The target is a type II toxin-antitoxin system RatA family toxin from Alphaproteobacteria.

Target sequence: MITRHSERLRVRHAPSDVFELVSDVERYPEFIPYLTTLRILAQETRGESRVFVAEAVARYRIARERFVTRVVADPTALRVSVNLVEGPFHVLRNVWQMSEREDGSTAIDFELEFQFNNMVLDMLVRANKQRAVQMMIGLFVSEADRRYPVVGNAG

Starting minibinder sequence: EDLAVDFRDFDPGSPRGFALFMDALHDVYRRYARRNGISEDPPRVMLRVFIVFPHFAPADAAERQ

Predicted structure:
């Protein structure tokens, strides 16, 4: 069964800064727990977009997983799209669409689509997916706070 | 039954808060997987949850391989 999640979030940083953070995938191991390495296997420029193929390794306790993603970063659209090229999943879809709010902050329209072949995992993720997304976005927000000025209205 | 993880003092923006969340999910998964006869290794399964959230594209961007 394919699980779909979409969420609109506000981040008190400029859209170009948020886009830079999300598209700078090589630095993800610096602030994302359990992600031990990420290296670019190939990259190219396609129009104004950058296309990366990235190999990543994640560890949790004694477990280790390797996966390969293809990332398309479109600075004109302020969109980062990720596709799973190689890894332990069947269907996987993710989009980060940034846009500017009236106060100069960023709206992120986040879309996620995935499928697990494990019934308990699938049920557990469905029961906790909003919190899981919020925890992950929180890591990005904390890193943005460290890298960039805060903008927009409080609240 | 109730698979929602009970969190009290999680900080979503911190590595420690995230680690507590992942450990809580791991423990719930292990308990219910055993009850349901699922033998997949819990730490390996939890990595799938973790990997899903940061890096995935929509169909309109993904089709060029």
């Amino acid at each position: 069964m394919i699980t779909r999640h979409s969420e609109r979030l506000r981040v008190r940083h400029a859209p170009s800064d948020v886009f830079e953070l999300v598209s700078d995938v090589e630095r993800y191991p610096e602030f994302i727990p359990y992600l031990t390495t990420l290296r670019i296997l190939a990259q190219e420029t396609r129009g104004e977009s950058r296309v990366f193929v990235a190999e990543a390794v994640a560890r949790y306790r004694i477990a280790r997983e390797r996966f390969v993603t293809r990332v398309v970063a479109d600075p004109t659209a302020l969109r980062v799209s990720v596709n799973l090229v190689e890894g332990p999943f069947h269907v996987l879809r993710n989009v980060w669409q940034m846009s500017e709010r009236e106060d100069g902050s960023t709206a992120i329209d986040f879309e996620l689509e995935f499928q697990f072949n494990n019934m308990v995992l699938d049920m557990l993720v469905r029961a906790n997916k909003q919190r899981a997304v919020q925890m992950m976005i929180g890591l990005f927000v904390s890193e943005a706070d460290r890298r960039y000025p805060v903008v927009g209205n409080a609240g | 039954e109730d698979l929602a993880v009970d969190f009290r003092d999680f900080d979503p923006g911190s590595p420690r808060g995230f680690a507590l969340f992942m450990d809580a999910l791991h423990d719930v998964y292990r308990r219910y997987a055993r009850r349901n006869g699922i033998s997949e290794d819990p730490p390996r399964v939890m990595l799938r949850v973790f990997i899903v959230f940061p890096h995935f594209a929509p169909a309109d961007a993904a089709e060029r391989q």

Every structure and outcome here comes from computational prediction, and none from an assay.

Should A33Q/A62V be avoided? Ala33, in the binder's first helix, grazes target Val120, while Ala62 in its tail has no stable partner. Not necessarily; the variant is predicted to be neutral, and the parent sequence stays. Gln33 finds no partner and Val62 meets target Leu9 and Arg10, but the binder repositions and its Tyr29 loses a hydrogen bond to target Asn118, perhaps cancelling the gain.

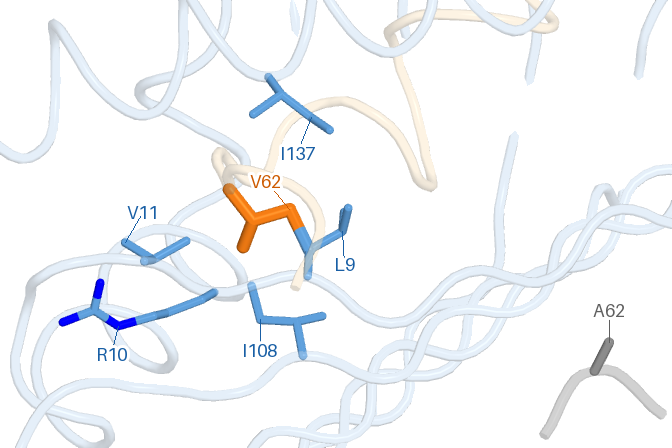
A62V near target Leu9 and Arg10, with the old binder overlaid on the new pose, the old side chain gray, the new one orange and target residues blue. Here and below, any dashes link polar atoms that lie close in one sampled model; some don't hold up in repeat predictions, and the text doesn't count them.

Hypothetically, would P58D/A59W make binding worse or better? In the binder's tail, Pro58 brushes target Arg93 and Ala59 holds nothing. Neither, the prediction says, so both mutations are dropped. Asp58 makes a backbone hydrogen bond to target Glu7, but Trp59 finds no lasting contact, so its large surface probably goes unused.

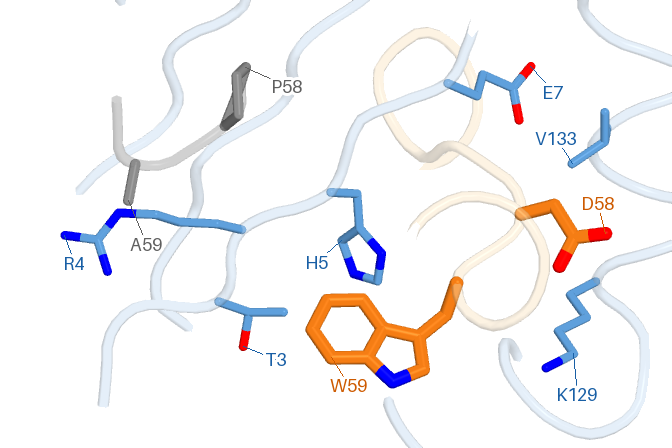
P58D/A59W near target His5, Glu7 and Val133, with the old binder overlaid on the new pose.

What happens to binding in the A19R/V52A variant? Binder Ala19, in the first helix, skims target Tyr34; Val52, in the second, sits among target Phe89, Leu112, Phe114 and Phe116. Predicted binding goes up, and this becomes the parent sequence. Arg19 lies against Tyr34 and forms a backbone hydrogen bond with it, while Ala52 keeps Phe89 and Phe116. The binder also shifts, bringing its tail to target Phe110 and Val133. Either mutation could be responsible.

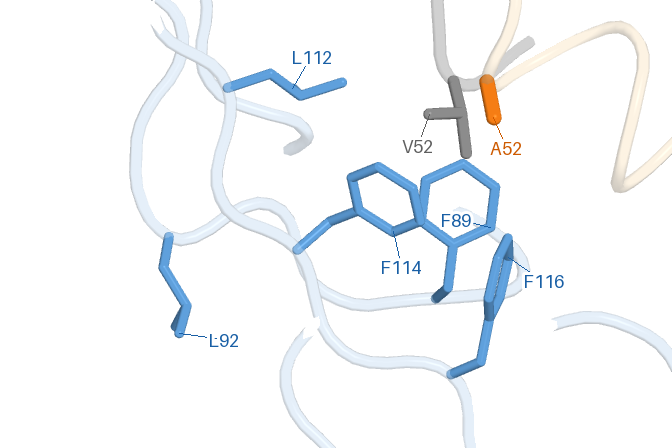
V52A beside target Phe89, Leu112, Phe114 and Phe116.

Is E1D/P54L/D60G affinity-enhancing, affinity-reducing or affinity-neutral? Pro54, in the binder's second helix, rests on target Met136; in the end loops, Glu1 is free and Asp60 grazes target Gln130. It is predicted to be strongly affinity-enhancing, and all three mutations join the parent sequence. Leu54 reaches target Ile32 and Phe67, while Asp1 and Gly60 have no stable partners. Leucine plausibly fills this hydrophobic site better and restores the backbone NH that proline lacks, though its contribution is not isolated.

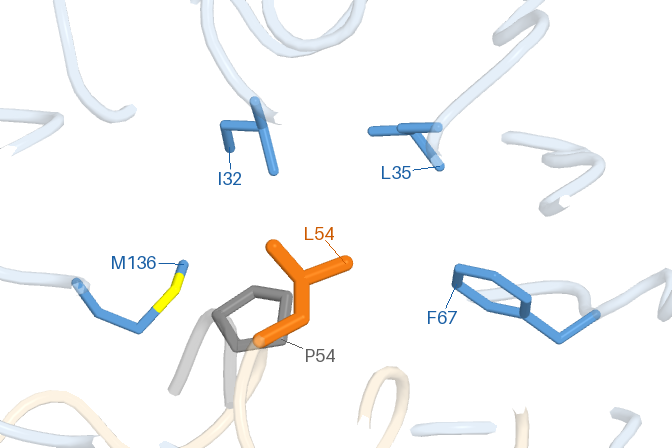
P54L among target Ile32, Leu35, Phe67 and Met136.

Should F7L/A52V be avoided? Phe7, in the binder's opening loop, lies against target Arg131, and Ala52 now touches target Phe116. Not necessarily; modelled binding hardly changes, and the parent sequence is kept. Leu7 nearly lets go of Arg131, while Val52 adds target Phe89 and Val125. These effects may offset each other, or valine may simply be as acceptable here as alanine.

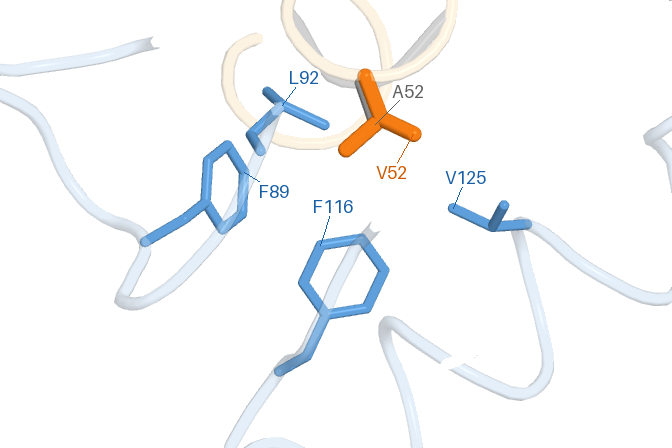
A52V beside target Phe89, Phe116 and Val125.

Would R44F/I51L make this binder worse or better? In its second helix, Arg44 forms a salt bridge with target Glu65, and Ile51 contacts target Glu65, Phe67 and Phe89. It is predicted to be neither, so the parent sequence stands. Phe44 trades the salt bridge for contact with target Ala63, and Leu51 adds Pro88 to the same neighbours. The extra nonpolar contact may compensate for the lost charge pair.

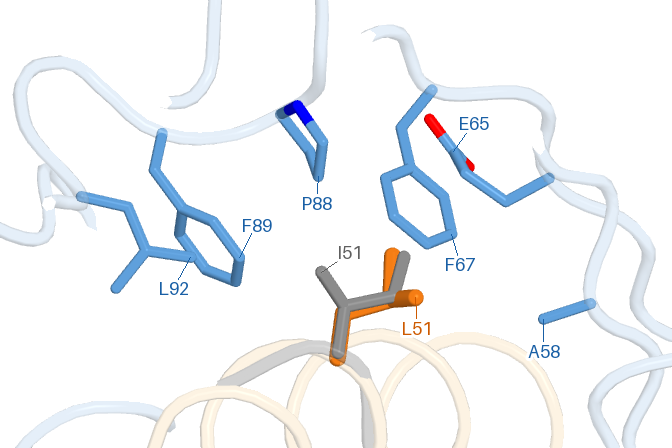
I51L beside target Glu65, Phe67, Pro88 and Phe89.

What happens to binding with V45F/A57I? Val45, in the binder's second helix, just reaches target Leu124, and Ala57 in the tail touches target Phe110. Predicted binding stays put, as does the parent sequence. Phe45 meets target Val120 and Leu121, and Ile57 meets Trp96, Ile137 and Phe140. Losses elsewhere, including binder Glu40's hydrogen bond to target Asn118, may explain why the added bulk brings no benefit.

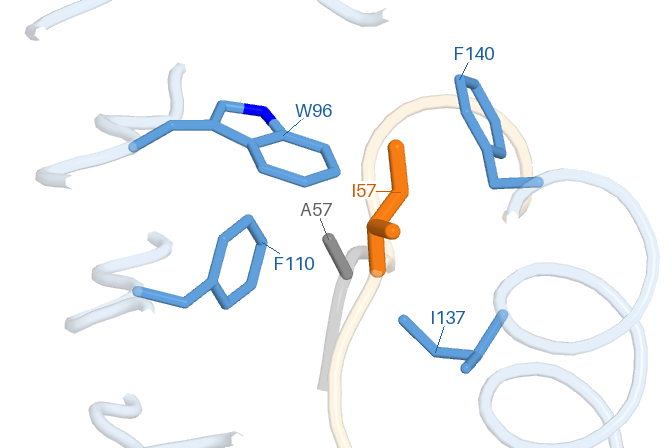
A57I among target Trp96, Phe110, Ile137 and Phe140.

How should F7D/V49A be categorised? Binder Phe7 leans on target Arg131, and Val49 in the second helix contacts target Leu121, Leu124 and Val125. It is affinity-enhancing in the prediction, and becomes the parent sequence. Asp7 forms a salt bridge with Arg131, which also engages binder Asp6 and Phe10, while Ala49 only skims its neighbours. Since leucine at position 7 brought no gain, charge pairing is an attractive explanation, but the smaller residue at 49 may contribute too.

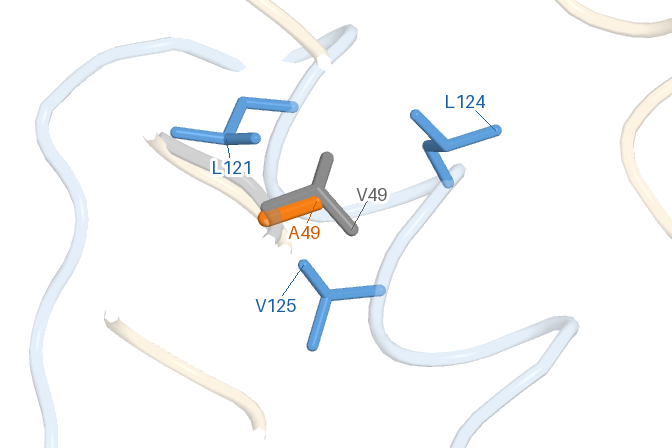
V49A facing target Leu121, Leu124 and Val125.

Should P43D/F56M be avoided? Pro43, early in the binder's second helix, brushes target Tyr60 and Ala63; Phe56, just beyond that helix, contacts target Leu112, Phe114, Val125, Lys129 and Val133. Not necessarily; the computed effect is neutral, and neither mutation is kept. Asp43 lies against Tyr60 and Arg61, and Met56 swaps Val133 for Phe116. This largely hydrophobic pocket seems to accept a flexible nonpolar chain as well as a ring.

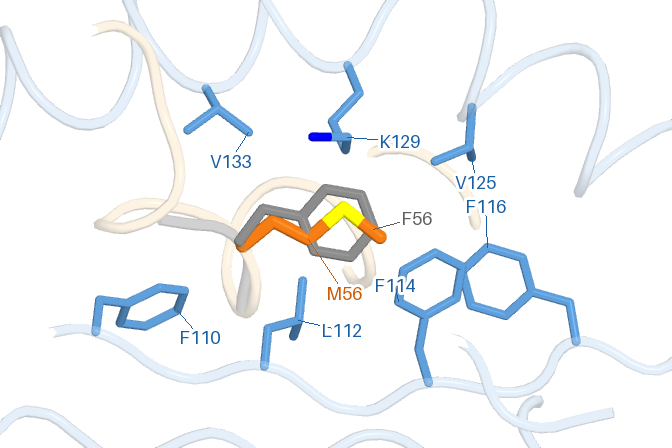
F56M among target Leu112, Phe114, Phe116, Val125, Lys129 and Val133.

Would F21Y/M46K make binding worse or better? Phe21, in the binder's first helix, contacts target Arg131, Ala132 and Met135; Met46, in the second, touches target Tyr60. Worse, by prediction, so the parent sequence remains. Tyr21 adds a hydrogen bond to the backbone of target Asn128, and Lys46 reaches Tyr34 as well as Tyr60, but binder Arg19 loses its hold on Tyr34. Burying a hydroxyl or a charge may cost more than the new contacts repay.

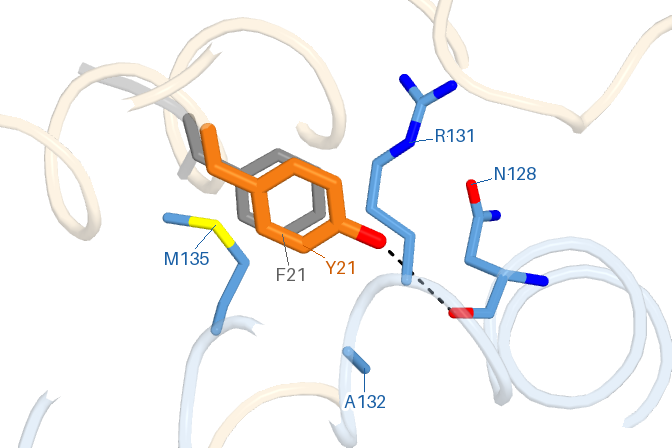
F21Y beside target Asn128, Arg131, Ala132 and Met135.

What happens to binding in the M22Y/Y29F/A62G variant? In the binder's first helix, Met22 touches target Tyr34 and has a backbone hydrogen bond with Tyr60, while Tyr29 contacts target Val120 and Leu124. Ala62 in the tail grazes target Arg10. Modelled binding holds level, and the parent sequence is unchanged. Tyr22 lies against both tyrosines without that bond, and Gly62 skims target Glu7. Phe29 keeps both partners, suggesting that the ring matters more than the hydroxyl.

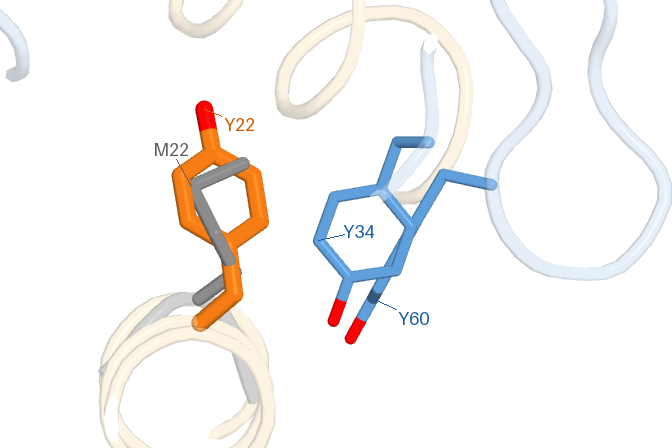
M22Y beside target Tyr34 and Tyr60.

Where does L25R/P58D fall: enhancing, reducing or neutral? Leu25, in the binder's first helix, contacts target Leu124 and Asn128, and Pro58 now rests on target Ile137. It is predicted to reduce affinity and is set aside. Arg25 hydrogen-bonds to Asn128 but loses Leu124, Asp58 moves to Val133, and binder Val5 loses its backbone bond to Asn128. P58D was tolerated in an earlier parent sequence, so suspicion falls on the lost leucine, though the tail's surroundings have since changed.

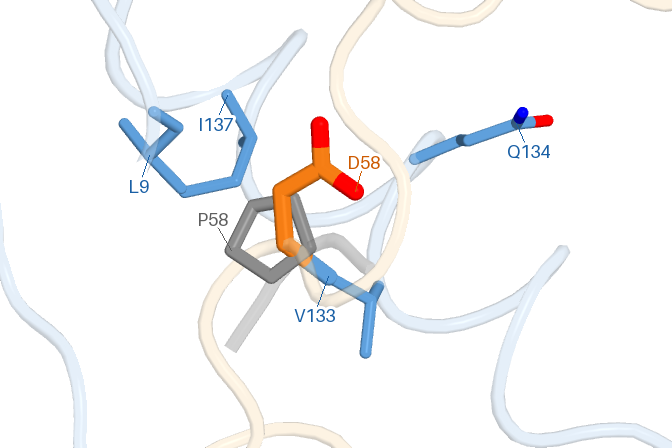
P58D near target Val133, Gln134 and Ile137.

Should V5F/A52L be avoided? Val5, in the binder's opening loop, makes backbone hydrogen bonds with target Asn128 and Arg131, and Ala52 contacts target Phe116 and Val125. Yes, predicted binding drops, and the parent sequence stays. Phe5 loses both bonds, and neighbouring Asp6 loses its own to Arg131, while Leu52 gains no partners. The disturbed loop is a likely cause, although leucine may also crowd a site that accepts alanine and valine.

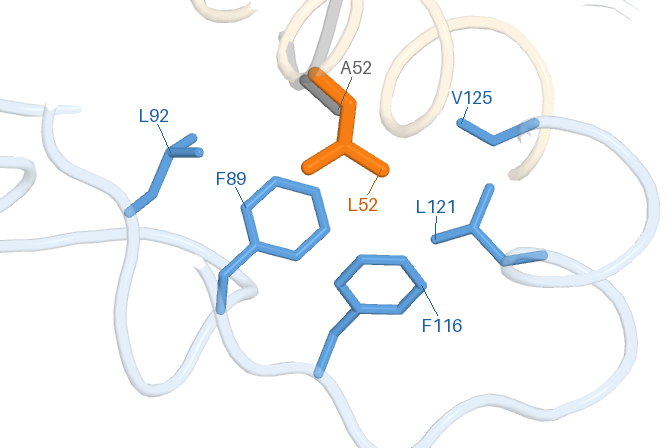
A52L near target Phe89, Phe116 and Val125.

Would L3A/A4L leave the binder worse or better? In its opening loop, Leu3 contacts target Met123 and Leu124 and makes a backbone hydrogen bond with Asn128; Ala4 grazes target Ala127 and Asn128. Worse, according to the prediction, so neither mutation is carried forward. Ala3 keeps the bond and Met123 but loses Leu124, and Leu4 remains peripheral. Moving the leucine along by one position probably takes it away from the hydrophobic patch.

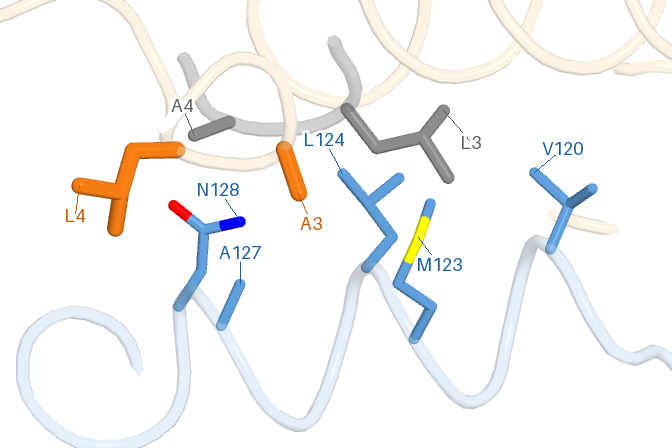
L3A/A4L beside target Met123, Leu124, Ala127 and Asn128.

What happens to binding with Y32F/F50I? Tyr32, in the binder's first helix, touches target Val120; Phe50, in the second, contacts target Ile32, Tyr34 and Ala58. Binding is expected to stay about the same, and the parent sequence is retained. Phe32 only brushes Val120 and Met123, while Ile50 settles against Tyr34 and Tyr60. Position 50 apparently does not require an aromatic ring.

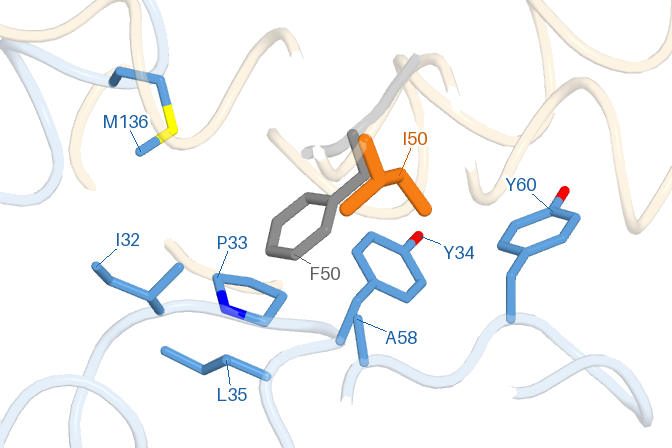
F50I near target Ile32, Tyr34, Ala58 and Tyr60.

Which category fits L25N/F50M? Binder Leu25 sits against target Leu124 and Asn128, and binder Phe50 against target Ile32, Tyr34 and Ala58. The prediction is affinity-reducing, so the parent sequence stands. Asn25 hydrogen-bonds to Asn128 but gives up Leu124, and Met50 retains only Tyr34. As with arginine at 25, a polar bond seems a poor exchange for hydrophobic contact, though Met50 may share the blame.

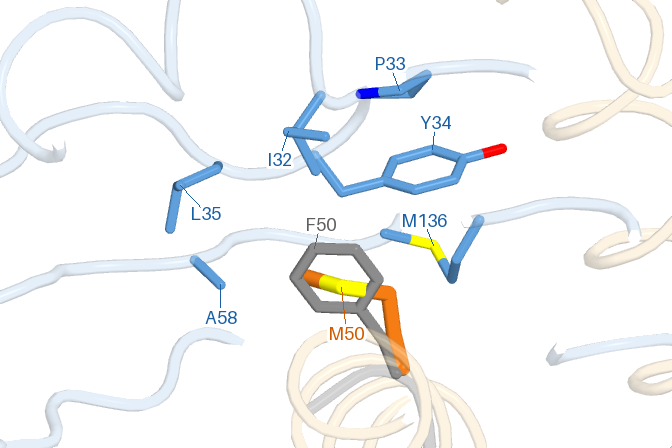
F50M near target Ile32, Tyr34 and Ala58.

The best design carries E1D/F7D/A19R/V49A/V52A/P54L/D60G. It is predicted to bind far better than the starting design, and its interface is modelled with confidence.

Final sequence: DDLAVDDRDFDPGSPRGFRLFMDALHDVYRRYARRNGISEDPPRVMLRAFIAFLHFAPAGAAERQ

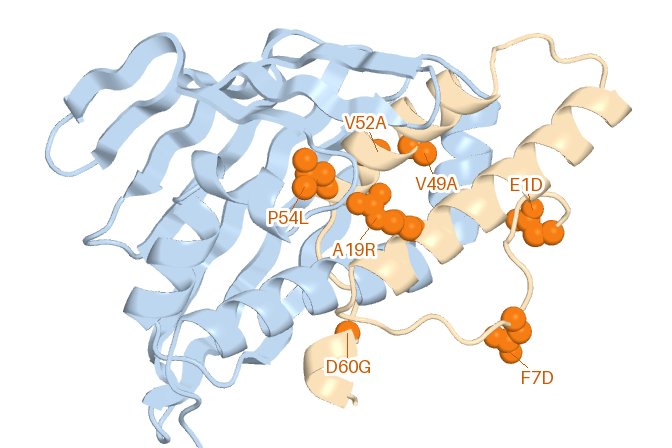
The final complex, with the target pale blue, the binder pale orange and side chains that differ from the start as orange spheres.

What, then, does this target want? The predictions favor a hydrophobic core supplied by both binder helices and the adjoining loops. Leu3 and Leu25 cover target Leu124, Phe18 and Phe21 meet target Met135, Leu54 reaches target Ile32 and Met136, and phenylalanine or methionine at 56 fills the pocket by target Leu112 and Phe114. Small side chains suffice at 49 and 52, and nonpolar alternatives are tolerated at 29, 50 and 51.

Around that core, the predictions favor an acid at binder position 7 for target Arg131, arginine at 19 against target Tyr34, and an opening loop that keeps its backbone bonds to target Asn128 and Arg131. They disfavor the variants that put polar residues at 25 or at 21 and 46, shrink Leu3, or enlarge 5 and 52 together, although every such change was tested in a pair. Extra bulk in the tail brings no predicted gain, and a new hydrogen bond is no reason by itself to give up a well-placed hydrophobic side chain.